The target is an SCP domain-containing protein from Deinococcus puniceus.

Target sequence: MPALPPVPAAAPSRAESELLALVNEFRTSGTLYGDASLRVGTCAAAFSPRPPLGSAAPLAAAAQSHANYLGFNPYSGHSEVGGRPYFTGIGPAERLQVAHLPNAFAGLWPHLAAWGETAAYGYPTARSVLAAWLASPLHCAVLMNPEMTHVGVAYMDSSAAINHHVWVQVFAAYH

Starting nanobody, numbered sequentially along the chain: QVQLQESGGGLVQPGGSLRLSCAASGTTIRRRPLGWYRQAPGKERELVASISRSGTIQYAESVEGRFTISRDNVKNTLYLQMNSLKPEDTAMYYCRDEITGSWGQGTQVTVSS

Predicted structure:
């Protein structure tokens, strides 16, 4: 696999660091804090280990922008409406393109072969949102996709927001 | 220059099915990221489904389990199979070339008893 260029990235929050760690624990071992109860039936198939995902700054930026949008606007899943606060793109593909515009990341864009996004709100912990995604076959298929190489995550909550405990993950395959 | 032409829209009763087509010219759709979007009267355009370069698919939650995106590389055409249609699916449907941002002209889907 091509290595990502070294680029500065904002440090993840405690919640985001926990989600990153749990995603890679589940992908590699099928457990959340050692608990294997979600391994069976979560993606409609027997668990098969996946490689861990690396972090990538443009994916984290896309995830954070969308999480901010979902926190401060009527909840819209994978869509955004232009002209509203925190808008960065109507769908995941446009938001990923925007996230790769800075010179530090532009060299990665031609290598982007696949992507996926998961989003939710109202889950107070990384474990709870991840368990919910694993119980959903389409979300689980994105999270467990063996082609994905990198992930960016975001958690957003604010007393000023409309939606609370917003979580977004953006997955990508770079080749 | 990429040109996209949607077809297959029409009037259908709730619970019915339609298949939309997006014929592409000026490029091959093989390994090309493409998407379906829709805009209901008085609302903003929203994502319905997208397919990435590798064939990875993302659906809007409102259509999950009911709609299927696919591409036919021989006919150079993107499809949207829409099953179990509801009145809230009424909209103008557009395909989009996710590389250039080019839109088709749209095809109207109306779900009405």
């Amino acid at each position: 696999m091509p290595a990502l260029p070294p680029v500065p990235a904002a440090a993840p929050s405690r919640a985001e660091s926990e989600l990153l760690a749990l995603v890679n624990e589940f992908r590699t071992s099928g457990t959340l804090y050692g608990d294997a109860s979600l391994r069976v039936g979560t993606c409609a198939a027997a668990f098969s280990p996946r490689p861990p995902l690396g972090s990538a700054a443009p994916l984290a930026a896309a995830a954070q922008s969308h999480a901010n949008y979902l926190g401060f606007n009527p909840y819209s899943g994978h869509s955004e409406v232009g002209g509203r606060p925190y808008f960065t793109g109507i769908g995941p593909a446009e938001r990923l393109q925007v996230a790769h515009l800075p010179n530090a990341f532009a060299g990665l864009w031609p290598h982007l072969a696949a992507w996926g996004e998961t989003a939710a709100y109202g889950y107070p912990t990384a474990r709870s949102v991840l368990a919910a995604w694993l119980a959903s076959p389409l979300h689980c298929a994105v999270l467990m996709n063996p082609e994905m190489t990198h992930v960016g995550v975001a958690y957003m909550d604010s007393s000023a927001a409309i939606n609370h405990h917003v979580w977004v993950q953006v997955f990508a395959a770079y080749h | 220059q990429v040109q996209l032409q949607e077809s297959g829209g029409g009037l259908v009763q709730p619970g019915g099915s339609l298949r939309l087509s997006c014929a592409a010219s000026g490029t091959t759709i093989r390994r090309r990221p493409l998407g379906w979007y829709r805009q209901a009267p008085g609302k903003e355009r929203e994502l319905v489904a997208s397919i990435s370069r590798s064939g990875t698919i993302q659906y809007a939650e409102s259509v999950e389990g009911r709609f299927t995106i696919s591409r036919d590389n021989v006919k150079n055409t993107l499809y949207l199979q829409m099953n179990s249609l509801k009145p809230e699916d009424t909209a103008m449907y557009y395909c989009r070339d996710e590389i250039t941002g080019s839109w088709g002209q749209g095809t109207q889907v109306t779900v009405s008893s």

All structures and binding effects described here are computed predictions, and none has been measured.

## Thr56Ala and Gln58Pro

With Thr56Ala and Gln58Pro in CDR2, the binder's predicted affinity falls. In the parent (the best design so far), Thr56 only grazes the target, while Gln58 lies against target His78 and Glu117, hydrogen bonding to the histidine and the glutamate's backbone. The mutant cannot be placed reliably. Proline cannot replace those bonds and is the likelier cause, although the mutations are not separated.

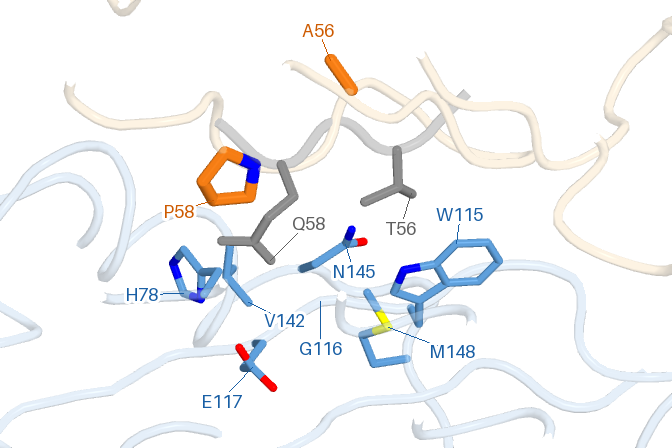
Thr56Ala and Gln58Pro, with old side chains gray, new ones orange, and target residues including His78, Trp115 and Glu117 blue. The close-ups each come from a single predicted structure, whose polar contacts are dashed; the text counts only contacts that most of the models share.

## Ile99Met

The Ile99Met mutant's engagement with the target is predicted to intensify. Both side chains at this CDR3 position merely brush target Gln97, so the contacts do not explain the gain. This mutant becomes the parent.

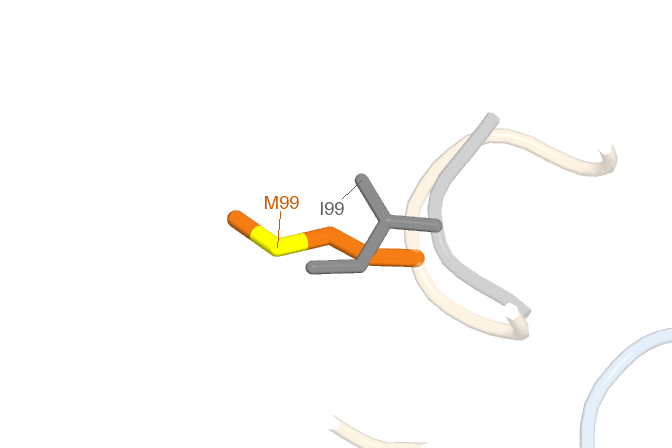
Ile99Met, with no target residue near enough to draw.

## Ser54Glu

For Ser54Glu in CDR2, the prediction is greatly reduced binding. Ser54 pairs backbone to backbone with target Ala113, on a strand, and hydrogen bonds to target Glu147. The mutant has no dependable pose, plausibly because it brings a negative charge beside that glutamate. Serine stays.

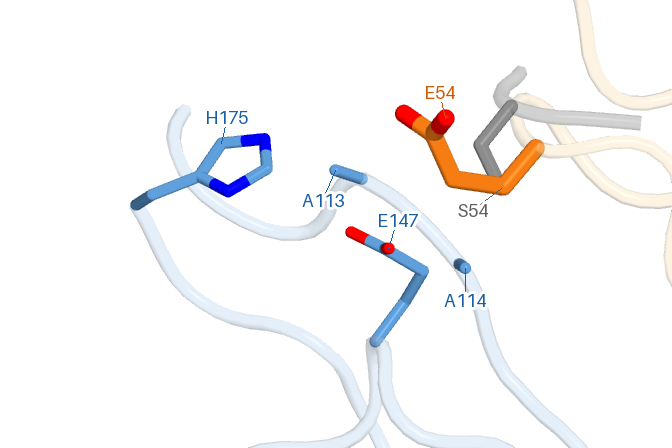
Ser54Glu near target Ala113, Ala114, Glu147 and His175.

## Arg96Tyr

With Arg96Tyr in CDR3, computed affinity falls sharply. Arg96 makes only glancing contact with target Glu94, yet the mutant yields no convincing complex. Opposite charges attract without close packing, so a neutral tyrosine may give up more than this light contact suggests. Arginine is kept.

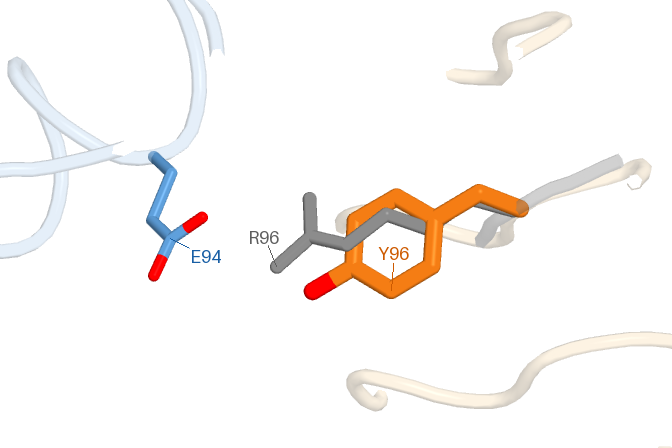
Arg96Tyr laid onto the parent's pose, beside target Glu94.

## Gln58Tyr

The Gln58Tyr mutant's modelled engagement fades markedly, and the parent stands. No reliable binding arrangement emerges. Glutamine's flexible amide can both donate and accept hydrogen bonds, and a bulky phenol probably cannot reproduce its fit to target His78 and the Glu117 backbone.

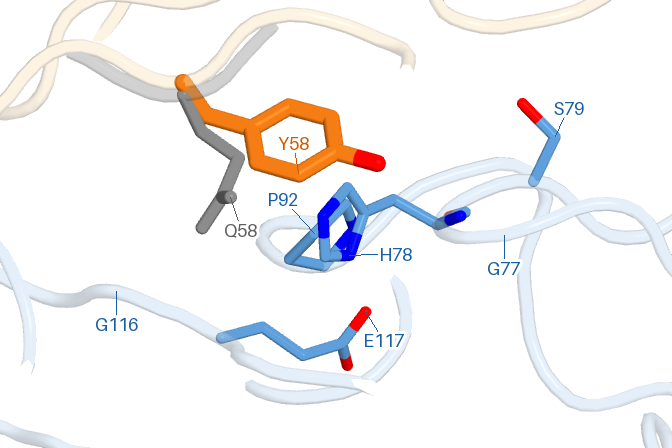
Gln58Tyr laid onto the parent's pose, near target His78, Pro92 and Glu117.

## Leu34Phe and Ser54Gly

Pairing Leu34Phe in CDR1 with Ser54Gly is predicted to reduce binding. Neither residue at position 34 touches the target consistently. Gly54 preserves the backbone bond to target Ala113 but loses serine's packing there and its bond to target Glu147. That loss could explain the result, as could a phenylalanine disturbing the nanobody's fold. Neither mutation is kept.

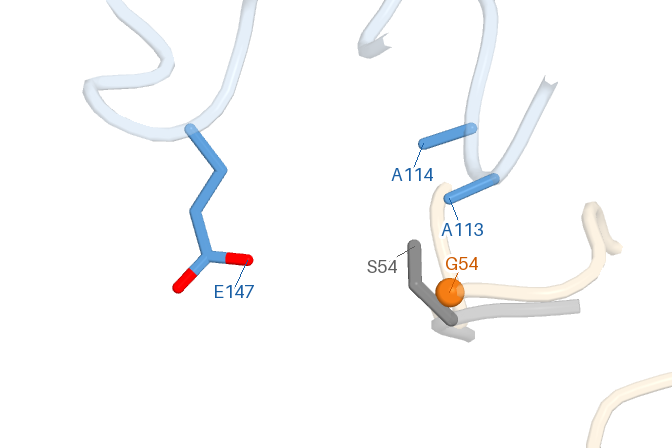
Ser54Gly beside target Ala113, Ala114 and Glu147.

## Gly101Leu

With Gly101Leu in CDR3, predicted affinity rises substantially. Glycine makes no lasting contact, whereas leucine rests against target Glu94 and Gln97. Even polar residues have carbon-rich stems, which likely give leucine a surface to cover. Elsewhere, binder Glu61 meets target His139, and binder Glu98 gains a backbone hydrogen bond to target Gln97. Leu101 joins Met99 in the parent.

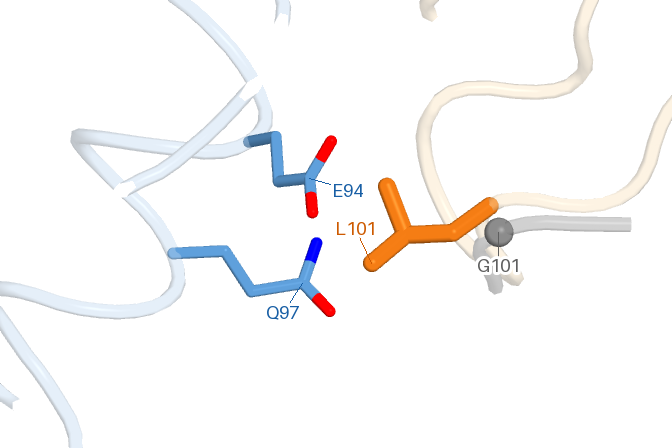
Gly101Leu beside target Glu94 and Gln97.

## Glu98Asp

The Glu98Asp mutant's engagement is expected to fade steeply. This CDR3 residue still touches target Ala93 but loses its backbone bond to target Gln97. Other contacts shift: binder Met99 gains target Trp109, while binder Ser52 and Glu61 leave target Trp115 and His139. Since the charge is unchanged, glutamate's extra length may be what seats the loop. Glu98 remains.

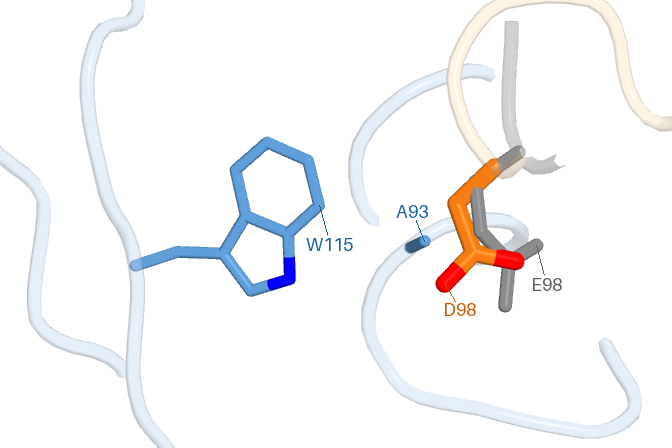
Glu98Asp near target Ala93 and Trp115.

## Pro33Leu

For Pro33Leu in CDR1, the computed result is much weaker binding. Leucine keeps proline's contact with target Trp115 and also reaches target Leu112. Despite some further gains, binder Ser52, Gln58 and Glu61 lose their packing against target Trp115, His78 and His139, respectively. Compact, rigid proline may let the surrounding interface settle better, and it is retained.

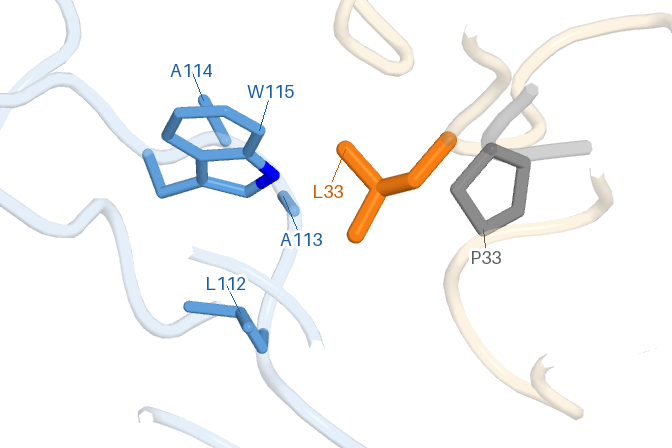
Pro33Leu beside target Leu112, Ala113, Ala114 and Trp115.

## Gln58Tyr with Leu101 present

With Gln58Tyr in the parent that now carries Leu101, predicted affinity again falls sharply. Glutamine's bonds to target His78 and Glu117 give way to a complex too uncertain to interpret. The improved CDR3 apparently cannot compensate, so Gln58 stays.

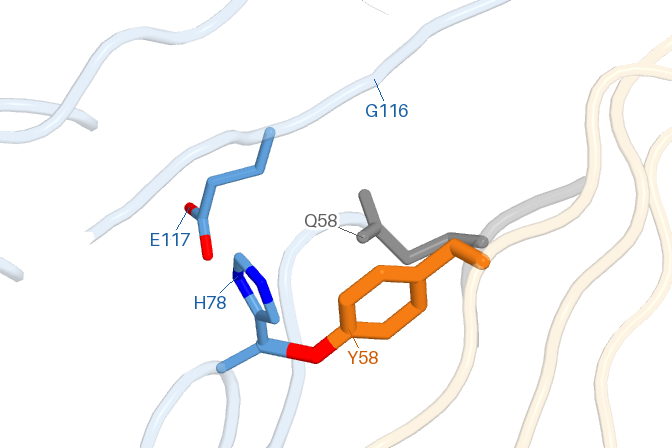
Gln58Tyr near target His78, Gly116 and Glu117.

## Ser54Leu and Tyr59Leu

The mutant combining Ser54Leu and Tyr59Leu in CDR2 is predicted to engage the target more strongly. Leu54 gives up the bond to target Glu147 but retains the backbone pairing with target Ala113 and extends its packing to target Ala114 and His175. Leu59 touches target Leu138, as tyrosine does. Binder Thr56 switches its hydrogen bond from target Glu147 to the Trp115 backbone and settles against target Ala114. Added packing may outweigh the lost polar contacts, but neither mutation can be credited alone. Both enter the parent.

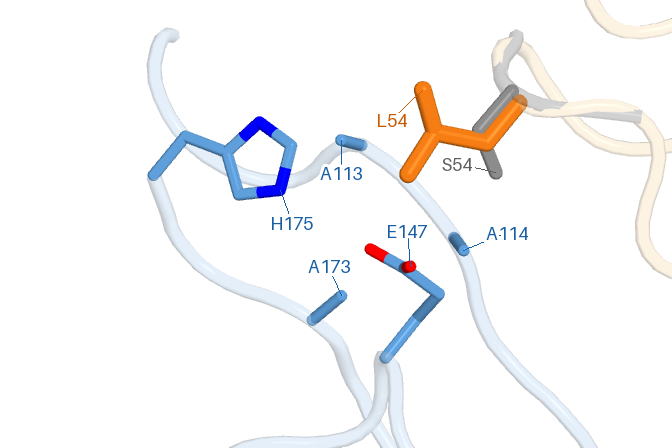
Ser54Leu near target Ala113, Ala114, Glu147 and His175.

## Gln58Phe

Gln58Phe is predicted to reduce binding severely. The ring still leans on target His78, but glutamine's hydrogen bonds disappear, along with its packing against target Pro92 and Glu117. Binder Thr56 loses its contacts too. Together with the tyrosine results, this suggests that aromatic bulk cannot substitute for a well-placed amide. The parent is unchanged.

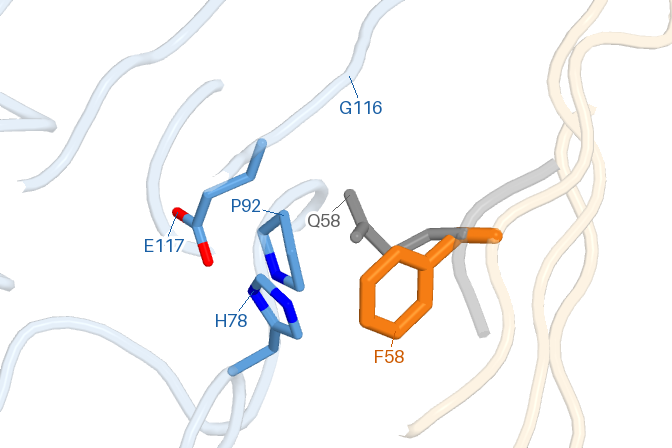
Gln58Phe among target His78, Pro92, Gly116 and Glu117.

## Thr56Asp

With Thr56Asp, modelled affinity falls. Aspartate stays against target Ala114 but hydrogen bonds to target Asn145 in place of the Trp115 backbone. Binder Leu54 and Gln58 also lose touch with target His175 and Pro92, respectively. A negative charge may sit poorly near target Glu147 and nudge the loop aside. Threonine is kept.

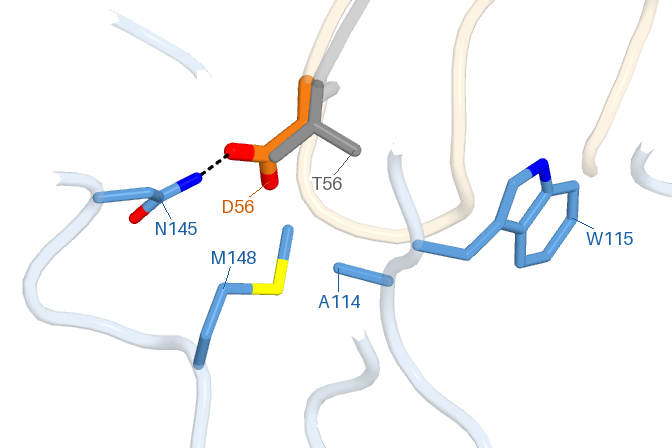
Thr56Asp near target Ala114, Trp115, Asn145 and Met148.

## Ser52Ala and Leu54Ser

Predicted engagement intensifies when Ser52Ala in CDR2 accompanies the reversion Leu54Ser. Ala52 keeps serine's contacts with target Ala114 and Trp115, suggesting that this nonpolar patch needs no hydroxyl. Restored Ser54 trades packing against target Ala114 and His175 for hydrogen bonds to target Glu147 and the Ala113 backbone, and binder Thr56 returns to Glu147. The two mutations' contributions are unresolved, and both carry forward.

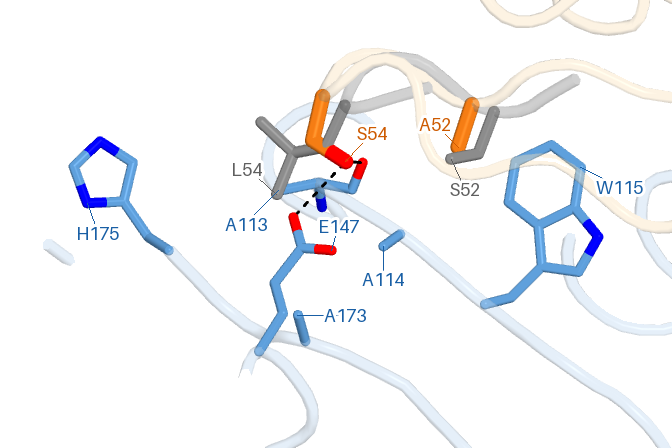
Ser52Ala and Leu54Ser near target Ala113, Ala114, Trp115 and Glu147.

## Ser54Tyr

For Ser54Tyr, the prediction is a large loss of binding. Tyrosine touches target Ala113 but forfeits all of serine's hydrogen bonds, including the backbone pairing that glycine and leucine preserve. Its ring is probably too large to let the backbones meet. Ser54 stays.

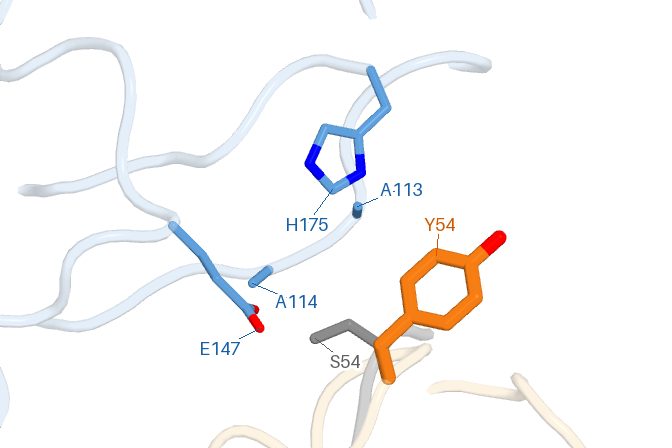
Ser54Tyr beside target Ala113, Ala114, Glu147 and His175.

## Ile51Val

With Ile51Val in CDR2, computed affinity stays about where it was. Either residue only skims target Trp115, so a slightly smaller hydrophobic side chain seems tolerable, although binder Glu98 loses its backbone bond to target Gln97. The parent keeps isoleucine.

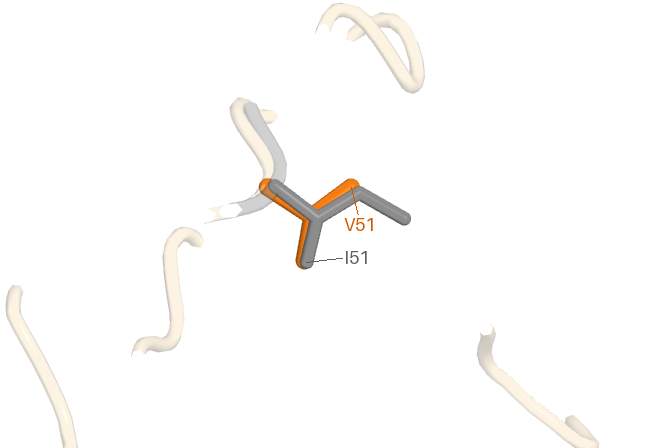
Ile51Val, with no target residue within drawing range.

## Ile51Arg and Arg53Ser

The mutant carrying Ile51Arg and Arg53Ser in CDR2 is expected to engage far more weakly. Arg53 lies against target Ala113, pairs with its backbone and hydrogen bonds to the backbone of target Pro110. Ser53 scarcely reaches target Leu112 and Ala113, and Arg51 makes no persistent contact. The lost bonds may be responsible, but a charge at the normally buried position 51 could also unsettle the loop. Neither mutation is adopted.

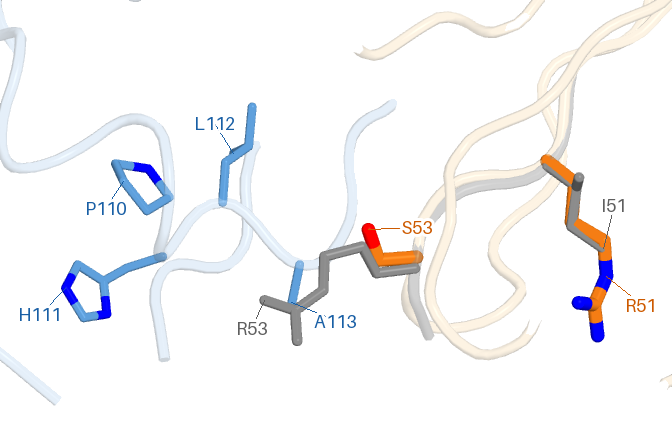
Ile51Arg and Arg53Ser near target Pro110, His111, Leu112 and Ala113.

## What the predictions favor

The best design carries Ser52Ala, Tyr59Leu, Ile99Met and Gly101Leu. Its interface is confidently modelled, and it is predicted to bind far better than the starting nanobody.

Final sequence: QVQLQESGGGLVQPGGSLRLSCAASGTTIRRRPLGWYRQAPGKERELVASIARSGTIQLAESVEGRFTISRDNVKNTLYLQMNSLKPEDTAMYYCRDEMTLSWGQGTQVTVSS

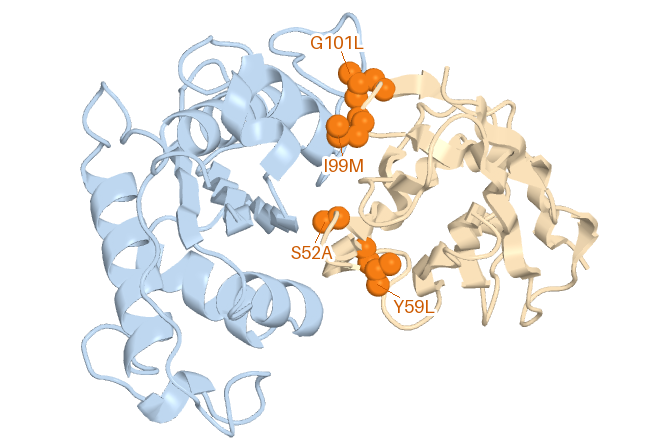
The final complex, with the target pale blue, the binder pale orange and side chains that differ from the start as orange spheres.

The predictions favor a CDR2 that lies close along the target strand from Ala113 to Glu117. Binder Arg53 and Ser54 pair with its backbone, Gln58 bridges target His78 and Glu117 with its amide, and small Ala52 joins CDR1's Pro33 against target Trp115. Neutral hydroxyls at binder positions 54 and 56 suit target Glu147, though leucine can also fit at 54.

In CDR3, they favor leucine at 101 against target Glu94 and Gln97, the clearest single gain. They also prefer glutamate's length at 98, methionine at 99 and arginine at 96. In the final model, Met99 makes a backbone bond to target Gln97, and Arg96 forms a salt bridge with target Glu94. Binder Leu59 covers target Leu138. Framework residues, untested by mutation, complete the interface, including Tyr37 and Trp103 on target Ile90 and Leu47 on target Pro92.

The predictions disfavor aromatic rings at binder positions 54, 58 and 96, acidic side chains at 54 and 56, leucine at 33 and aspartate at 98. Overall, they reward adding packing where there is room while preserving the hydrogen bonds that align the binder with the target strand.